# Substitutions in a minibinder against a PRC-barrel protein

The target, a PRC-barrel domain-containing protein from Rhodobacterales: MKKLMIAAMFAPLAGMAFAQTADISSYTELDDVRVIGSDGQRIGEIEEVLIDSTGMPAALVVEVEDGFLDLGDKEVVITMDALTWENGHYTTTMTPDEMNALPVWDD

The starting design, a 92-residue minibinder: SESFRTRLKWAIRRFLRKQKQFKKADRHELMRKVAKYIKDNRALFDDEGKKVEAIRALRRWLDENIGKFSPVVQRIARLVMPFLAELAREAQ

Modelled complex:
Amino acid sequence: MKKLMIAAMFAPLAGMAFAQTADISSYTELDDVRVIGSDGQRIGEIEEVLIDSTGMPAALVVEVEDGFLDLGDKEVVITMDALTWENGHYTTTMTPDEMNALPVWDD
Amino acid sequence: SESFRTRLKWAIRRFLRKQKQFKKADRHELMRKVAKYIKDNRALFDDEGKKVEAIRALRRWLDENIGKFSPVVQRIARLVMPFLAELAREAQ
């Protein structure tokens, strides 16, 4: 944004630009990240992030392990509030009934 | 610890996920055929001592059956077969 760049030019890059770009080397691609159930079993892997109408990440599309519940070979949508990030993967405490009711993603 | 069978299926899924030039439905169609073959031949794919043979059998099956697939799925299979050859080399 020109207004933000102008402000950055007059306030000589007082570390905000560094803070925004610092440590990008620690970032992980969301693609292929595992999703683990509360019993420790692999549910699947992340395929895509979905954004809401304000442009903010809101849900993840998960490609489900074949043979898992009634969901095998499907892609399902799990909202971010149903996921916890830990140890390099997501976990969920959804019950089997809740997981079987997840929306299937066609696109 | 994941079985070889599980690791192989996810390696193929991840490879297919990266082939964005194809529609998801067409990539999933090939994956369903692959998964069915692996399931129908579970004894081979569960044998940790026959990984190379299993990967080569899958590649051969794709080659032998490619003419039965739709044209777009044939194009996807032609990318998967060299990937399987590489996996077999790495497993030796």

The target site is a strongly acidic set of strands, carrying D32, E45, E47, E63, E65, D73 and E75, bordered by loops. The binder faces it mainly with helix 1 (K9 to K18) and part of helix 2 (K24 to H28). All structures and binding outcomes here are predictions, with no affinity measurements behind them.

Each mutant is made from, and compared with, the best design so far. Substitutions are always in the binder.

## R17K and K24L

What happens with lysine at 17 and leucine at 24? R17 forms salt bridges with target D32, E45 and E63. K24 pairs with target E47, E48 and E75.

Result: A predicted loss, with no reliable binding pose. Leucine removes a charge and lysine offers fewer hydrogen bonds than arginine, so either could be responsible.

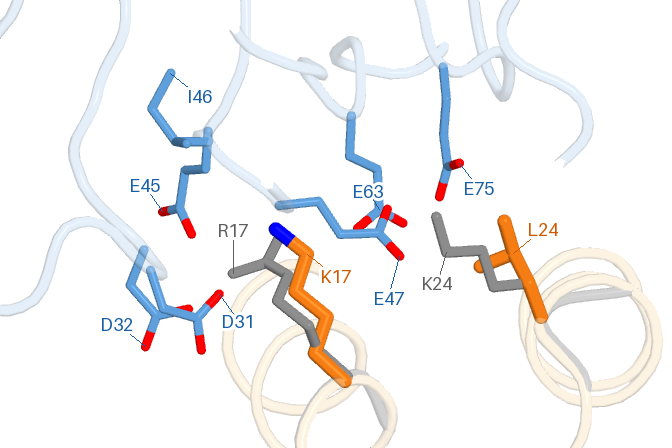
R17K and K24L overlaid on the earlier design's pose near target D32, E45, E47 and E75, with old side chains gray, new ones orange and target residues blue. Only one of the repeated predictions is pictured each time, with dashes for its possible hydrogen bonds; some don't hold up in repeat predictions, and the text doesn't count them.

## A25K and R32Y

Do these helix 2 positions matter? Neither A25 nor the binder's R32 makes steady contact with the target.

Result: The pair brings a predicted gain and is carried forward. Y32 packs against target L71, while K25 stays unengaged. Binder K9 and R13 also shift their salt bridges from target D66 to E65. The new hydrophobic contact is a plausible cause, though the substitutions are not tested separately.

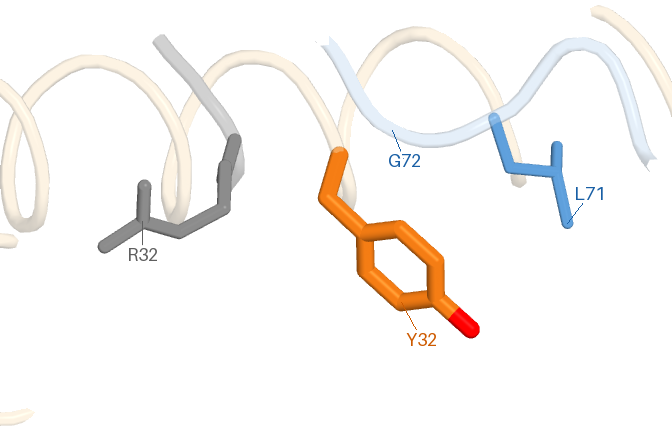
R32Y beside target L71 and G72.

## R17K and K36A

How does lysine at 17 fare alongside alanine at 36? R17 bridges target D32, E45 and E63, while K36 has no lasting contact.

Result: A large predicted loss, and the binder finds no dependable pose. Suspicion falls on R17K, since lysine may not span the acidic cluster as arginine does, but K36A could contribute.

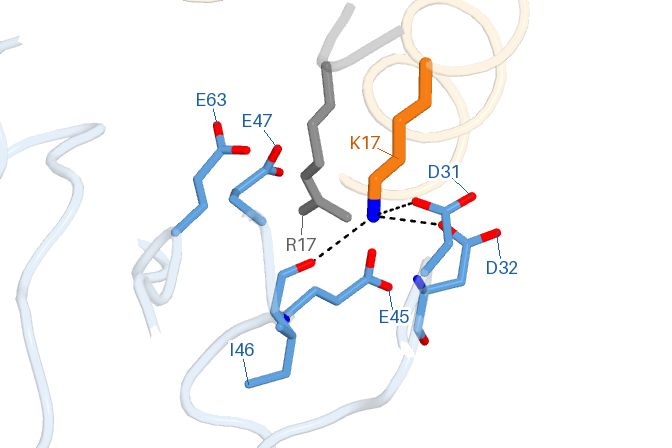
R17K among target D32, E45, E47 and E63.

## R13Y and K24Y

Can tyrosines stand in for these basic residues? R13 lies against target E63 and pairs with E65 and D73. K24 pairs with target E47 and touches D107.

Result: The predicted loss is large, and the pose becomes uncertain. Removing positive charges from an acidic interface probably explains it, though the blame cannot be divided.

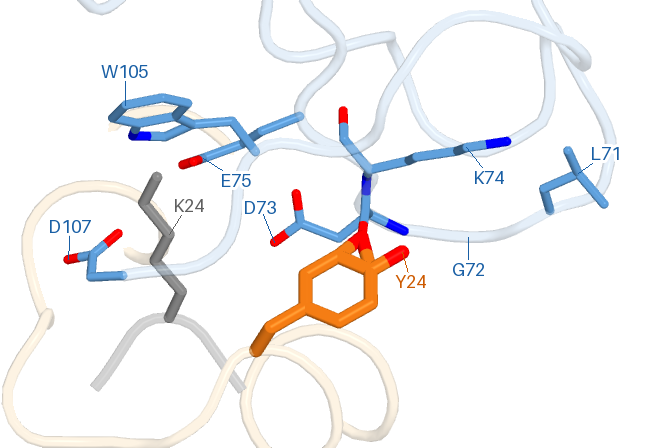
K24Y near target E75, W105 and D107.

## K18R

Does the choice of basic residue matter at 18? K18, in helix 1, forms a salt bridge with target D32.

Result: This is a predicted gain, and R18 is kept. Arginine makes the same salt bridge, so the contacts do not explain the improvement.

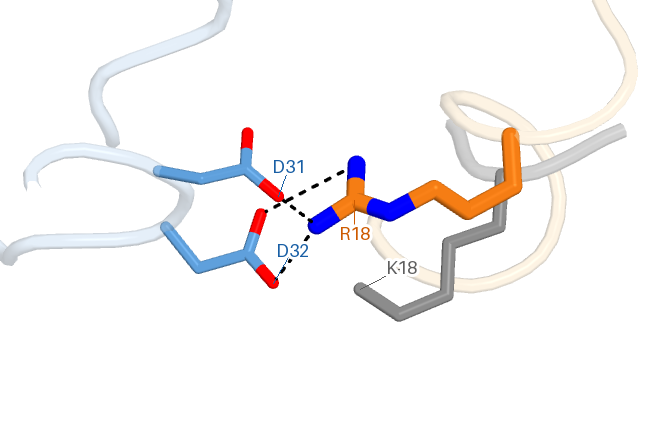
K18R next to target D31 and D32.

## K39F

What does an aromatic ring do farther along helix 2? K39 only grazes target D70.

Result: A large predicted gain, and F39 joins the best design so far. It packs against target L69, and binder A35 now meets L71. Together with Y32, these residues appear to cover the target's loop leucines, a hydrophobic surface that suits phenylalanine better than lysine.

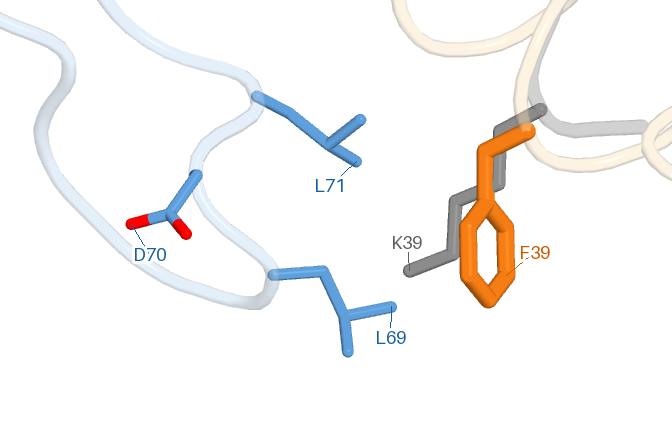
K39F beside target L69, D70 and L71.

## R13F

Does phenylalanine also suit helix 1? R13 rests against target E63, E65 and D73, with salt bridges to the latter two.

Result: The substitution causes a large predicted loss and leaves no trustworthy pose. As the only change, it shows that position 13 matters, probably because a nonpolar ring cannot balance the surrounding carboxylates.

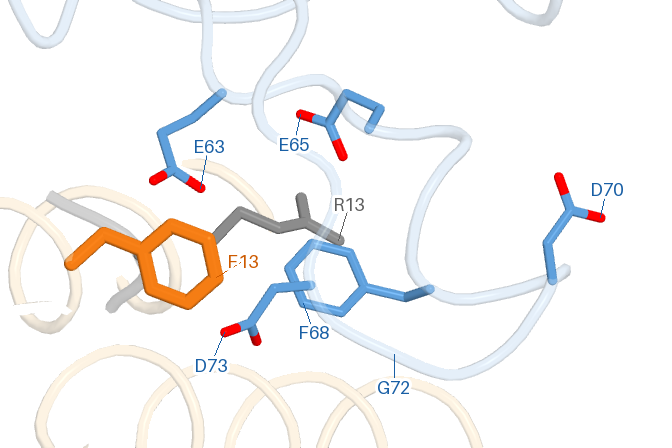
R13F near target E63, E65 and D73.

## H28Y

What about a larger ring at 28? H28, in helix 2, touches target D73 and hydrogen-bonds to E75.

Result: Predicted binding is essentially unchanged, so H28 stays. Tyrosine preserves those contacts and also reaches target E63 and K74. Binder K24 gains salt bridges and K36 meets target L71, yet the extra contacts bring no clear benefit.

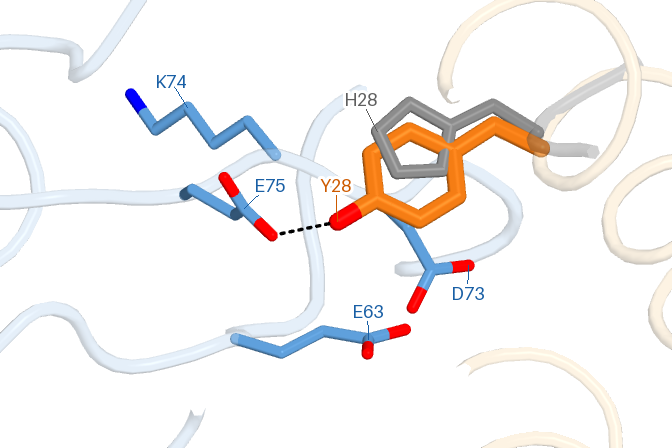
H28Y with target E63, D73, K74 and E75.

## R17Y

How does tyrosine compare with arginine at 17? Besides bridging target D32, E45 and E63, R17 packs against E47.

Result: A large predicted loss. Y17 retains only the packing against E47, and binder K20 loses its salt bridge to that residue. New salt bridges from binder R14 and R18 do not compensate, suggesting that this cluster needs a charge at 17 itself.

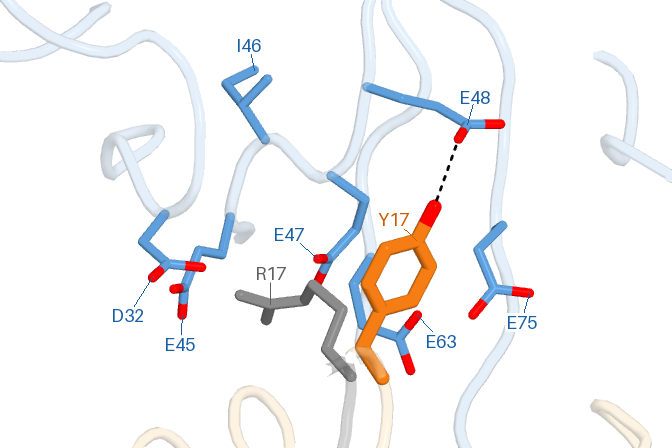
R17Y among target D32, E45, E47 and E63.

## Y32N

What changes with a small polar residue at 32? Y32 lies against target L71.

Result: The mutant shows a large predicted loss. N32 hydrogen-bonds to the backbone of target D73, but the packing on L71 disappears, as do the contacts of binder A35 and F39 with the loop leucines. Y32 seems to hold this whole hydrophobic patch in place.

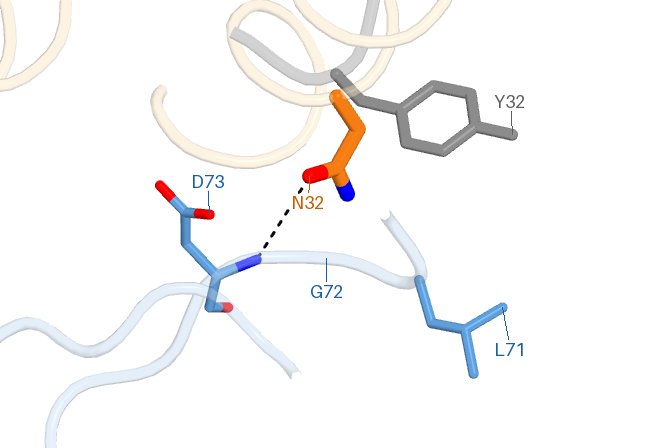
Y32N near target L71, G72 and D73.

## R18A

What does the side chain at 18 contribute? R18 pairs with target D32.

Result: There is no clear predicted change, and R18 remains. Alanine makes no steady contact, so the salt bridge looks dispensable, perhaps because R17 also engages D32. That cautions against reading much into the earlier K18R gain.

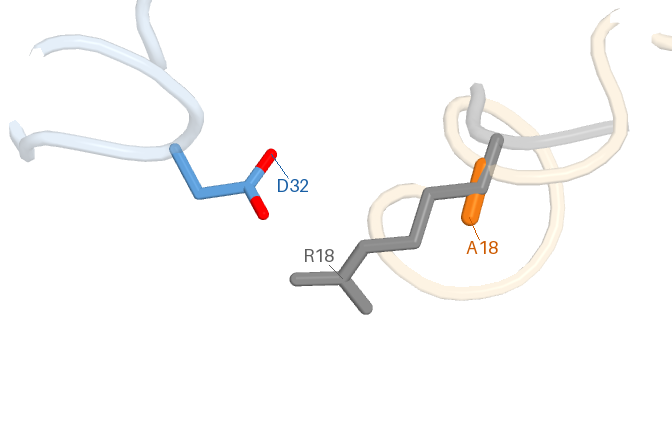
R18A opposite target D32.

## R14P and K24E

What follows from proline at 14 and glutamate at 24? R14 touches target D32 and pairs with E45, while sitting near the like-charged R42. K24 now rests against target E75.

Result: A large predicted loss, without a well-defined pose. Proline may disrupt helix 1, and glutamate may be repelled by the acidic surface. Either could be enough.

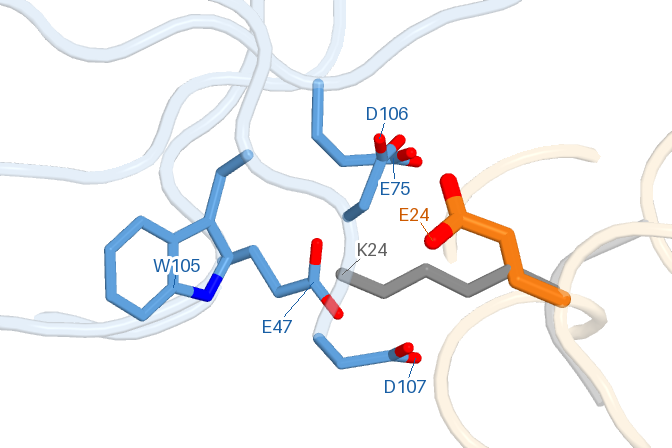
K24E overlaid on the earlier design's pose near target E47, E75 and D107.

## R13Q and K24P

How do glutamine at 13 and proline at 24 behave? R13 bridges target E65 and D73, and K24 contacts target E75.

Result: Together they give a large predicted loss and no convincing pose. Glutamine is polar but cannot form salt bridges, and proline could distort helix 2. Their effects cannot be separated.

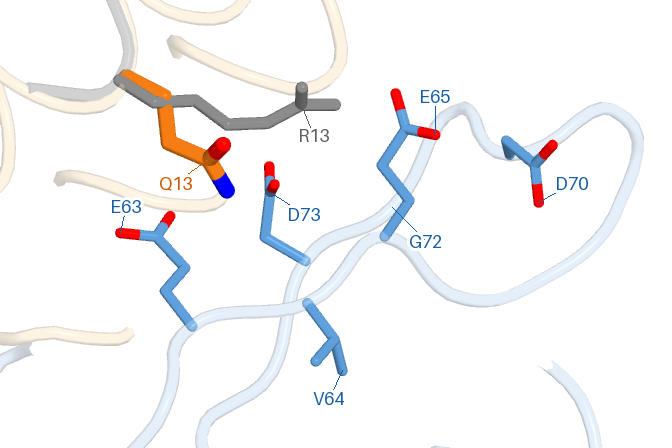
R13Q overlaid on the earlier design's pose near target E63, E65 and D73.

## R14K

Is lysine equivalent to arginine at 14? R14 contacts target D32, pairs with E45 and lies close to the positive R42.

Result: Predicted binding holds about level, and R14 is retained. K14 keeps only the packing against D32. Losing the salt bridge may be offset by less repulsion from R42.

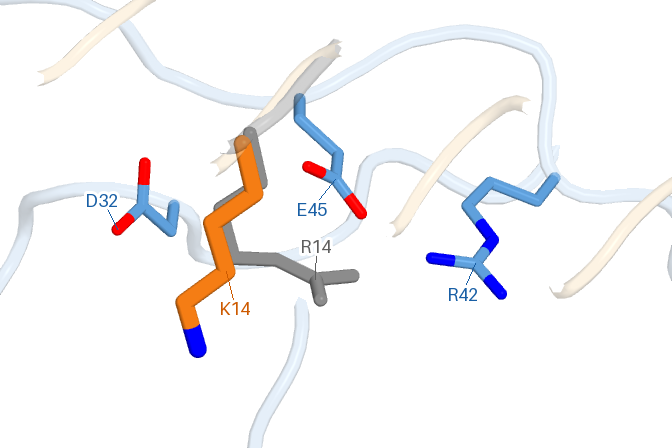
R14K with target D32, R42 and E45.

## W10V and K20R

What do valine at 10 and arginine at 20 do? W10, in helix 1, lies across target R42, G44 and E45. K20, in the loop after that helix, pairs with target E47.

Result: The outcome is a large predicted loss, with no reliable pose. K20R preserves charge, so W10V is the likelier cause, though it is not tested alone. Valine is probably too small to cover the flat surface that G44 leaves open.

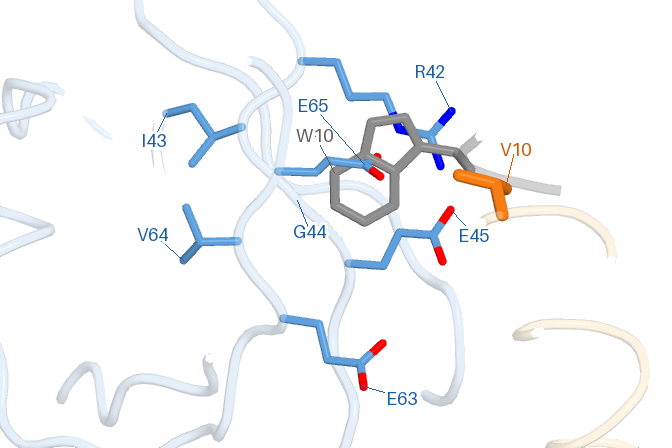
W10V over target R42, G44 and E45.

## R13L

Can an aliphatic side chain serve at 13? R13 packs along target E63 and forms salt bridges with E65 and D73.

Result: A large predicted loss. L13 touches only D73, and binder K24 leaves target E75. New contacts from binder K9, W10 and H28 fail to make up the difference. As with phenylalanine, the missing charge is the likely reason.

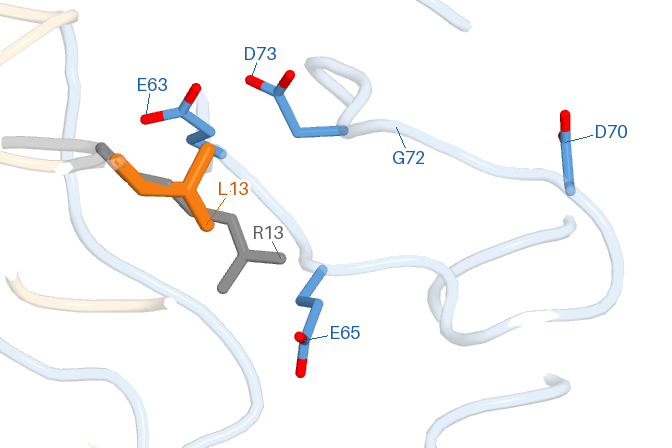
R13L near target E63, E65 and D73.

## The best design

The best design overall carries K18R, A25K, R32Y and K39F: SESFRTRLKWAIRRFLRRQKQFKKKDRHELMYKVAKYIFDNRALFDDEGKKVEAIRALRRWLDENIGKFSPVVQRIARLVMPFLAELAREAQ

It shows a large predicted gain over the start, and its interface is modelled with confidence.

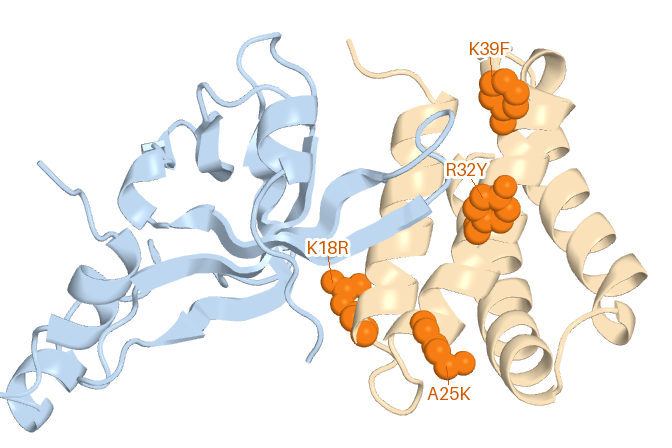
The final complex, with the target pale blue, the binder pale orange and side chains that differ from the start as orange spheres.

## What this target wants

The predictions favor a binder that combines positive charge over the acidic strands with hydrophobic packing on the neighboring loop.

On helix 1, they favor arginine at 13, facing target E65 and D73, and at 17, facing D32, E45 and E63. Uncharged replacements bring large predicted losses at both positions, and even lysine at 17 appears only in losing pairs. On helix 2, they favor aromatic rings at 32 and 39, with A35 between them, covering target L69 and L71.

W10 and K24 are probably worth keeping, although each is only ever replaced alongside another residue. There is more freedom elsewhere: 14 accepts lysine, 18 alanine and 28 tyrosine.

The changes to avoid are removing the charge at 13 or 17 and trading the ring at 32 for a small polar group. On weaker evidence, the predictions also disfavor prolines in the contacting helices and an acidic residue at 24.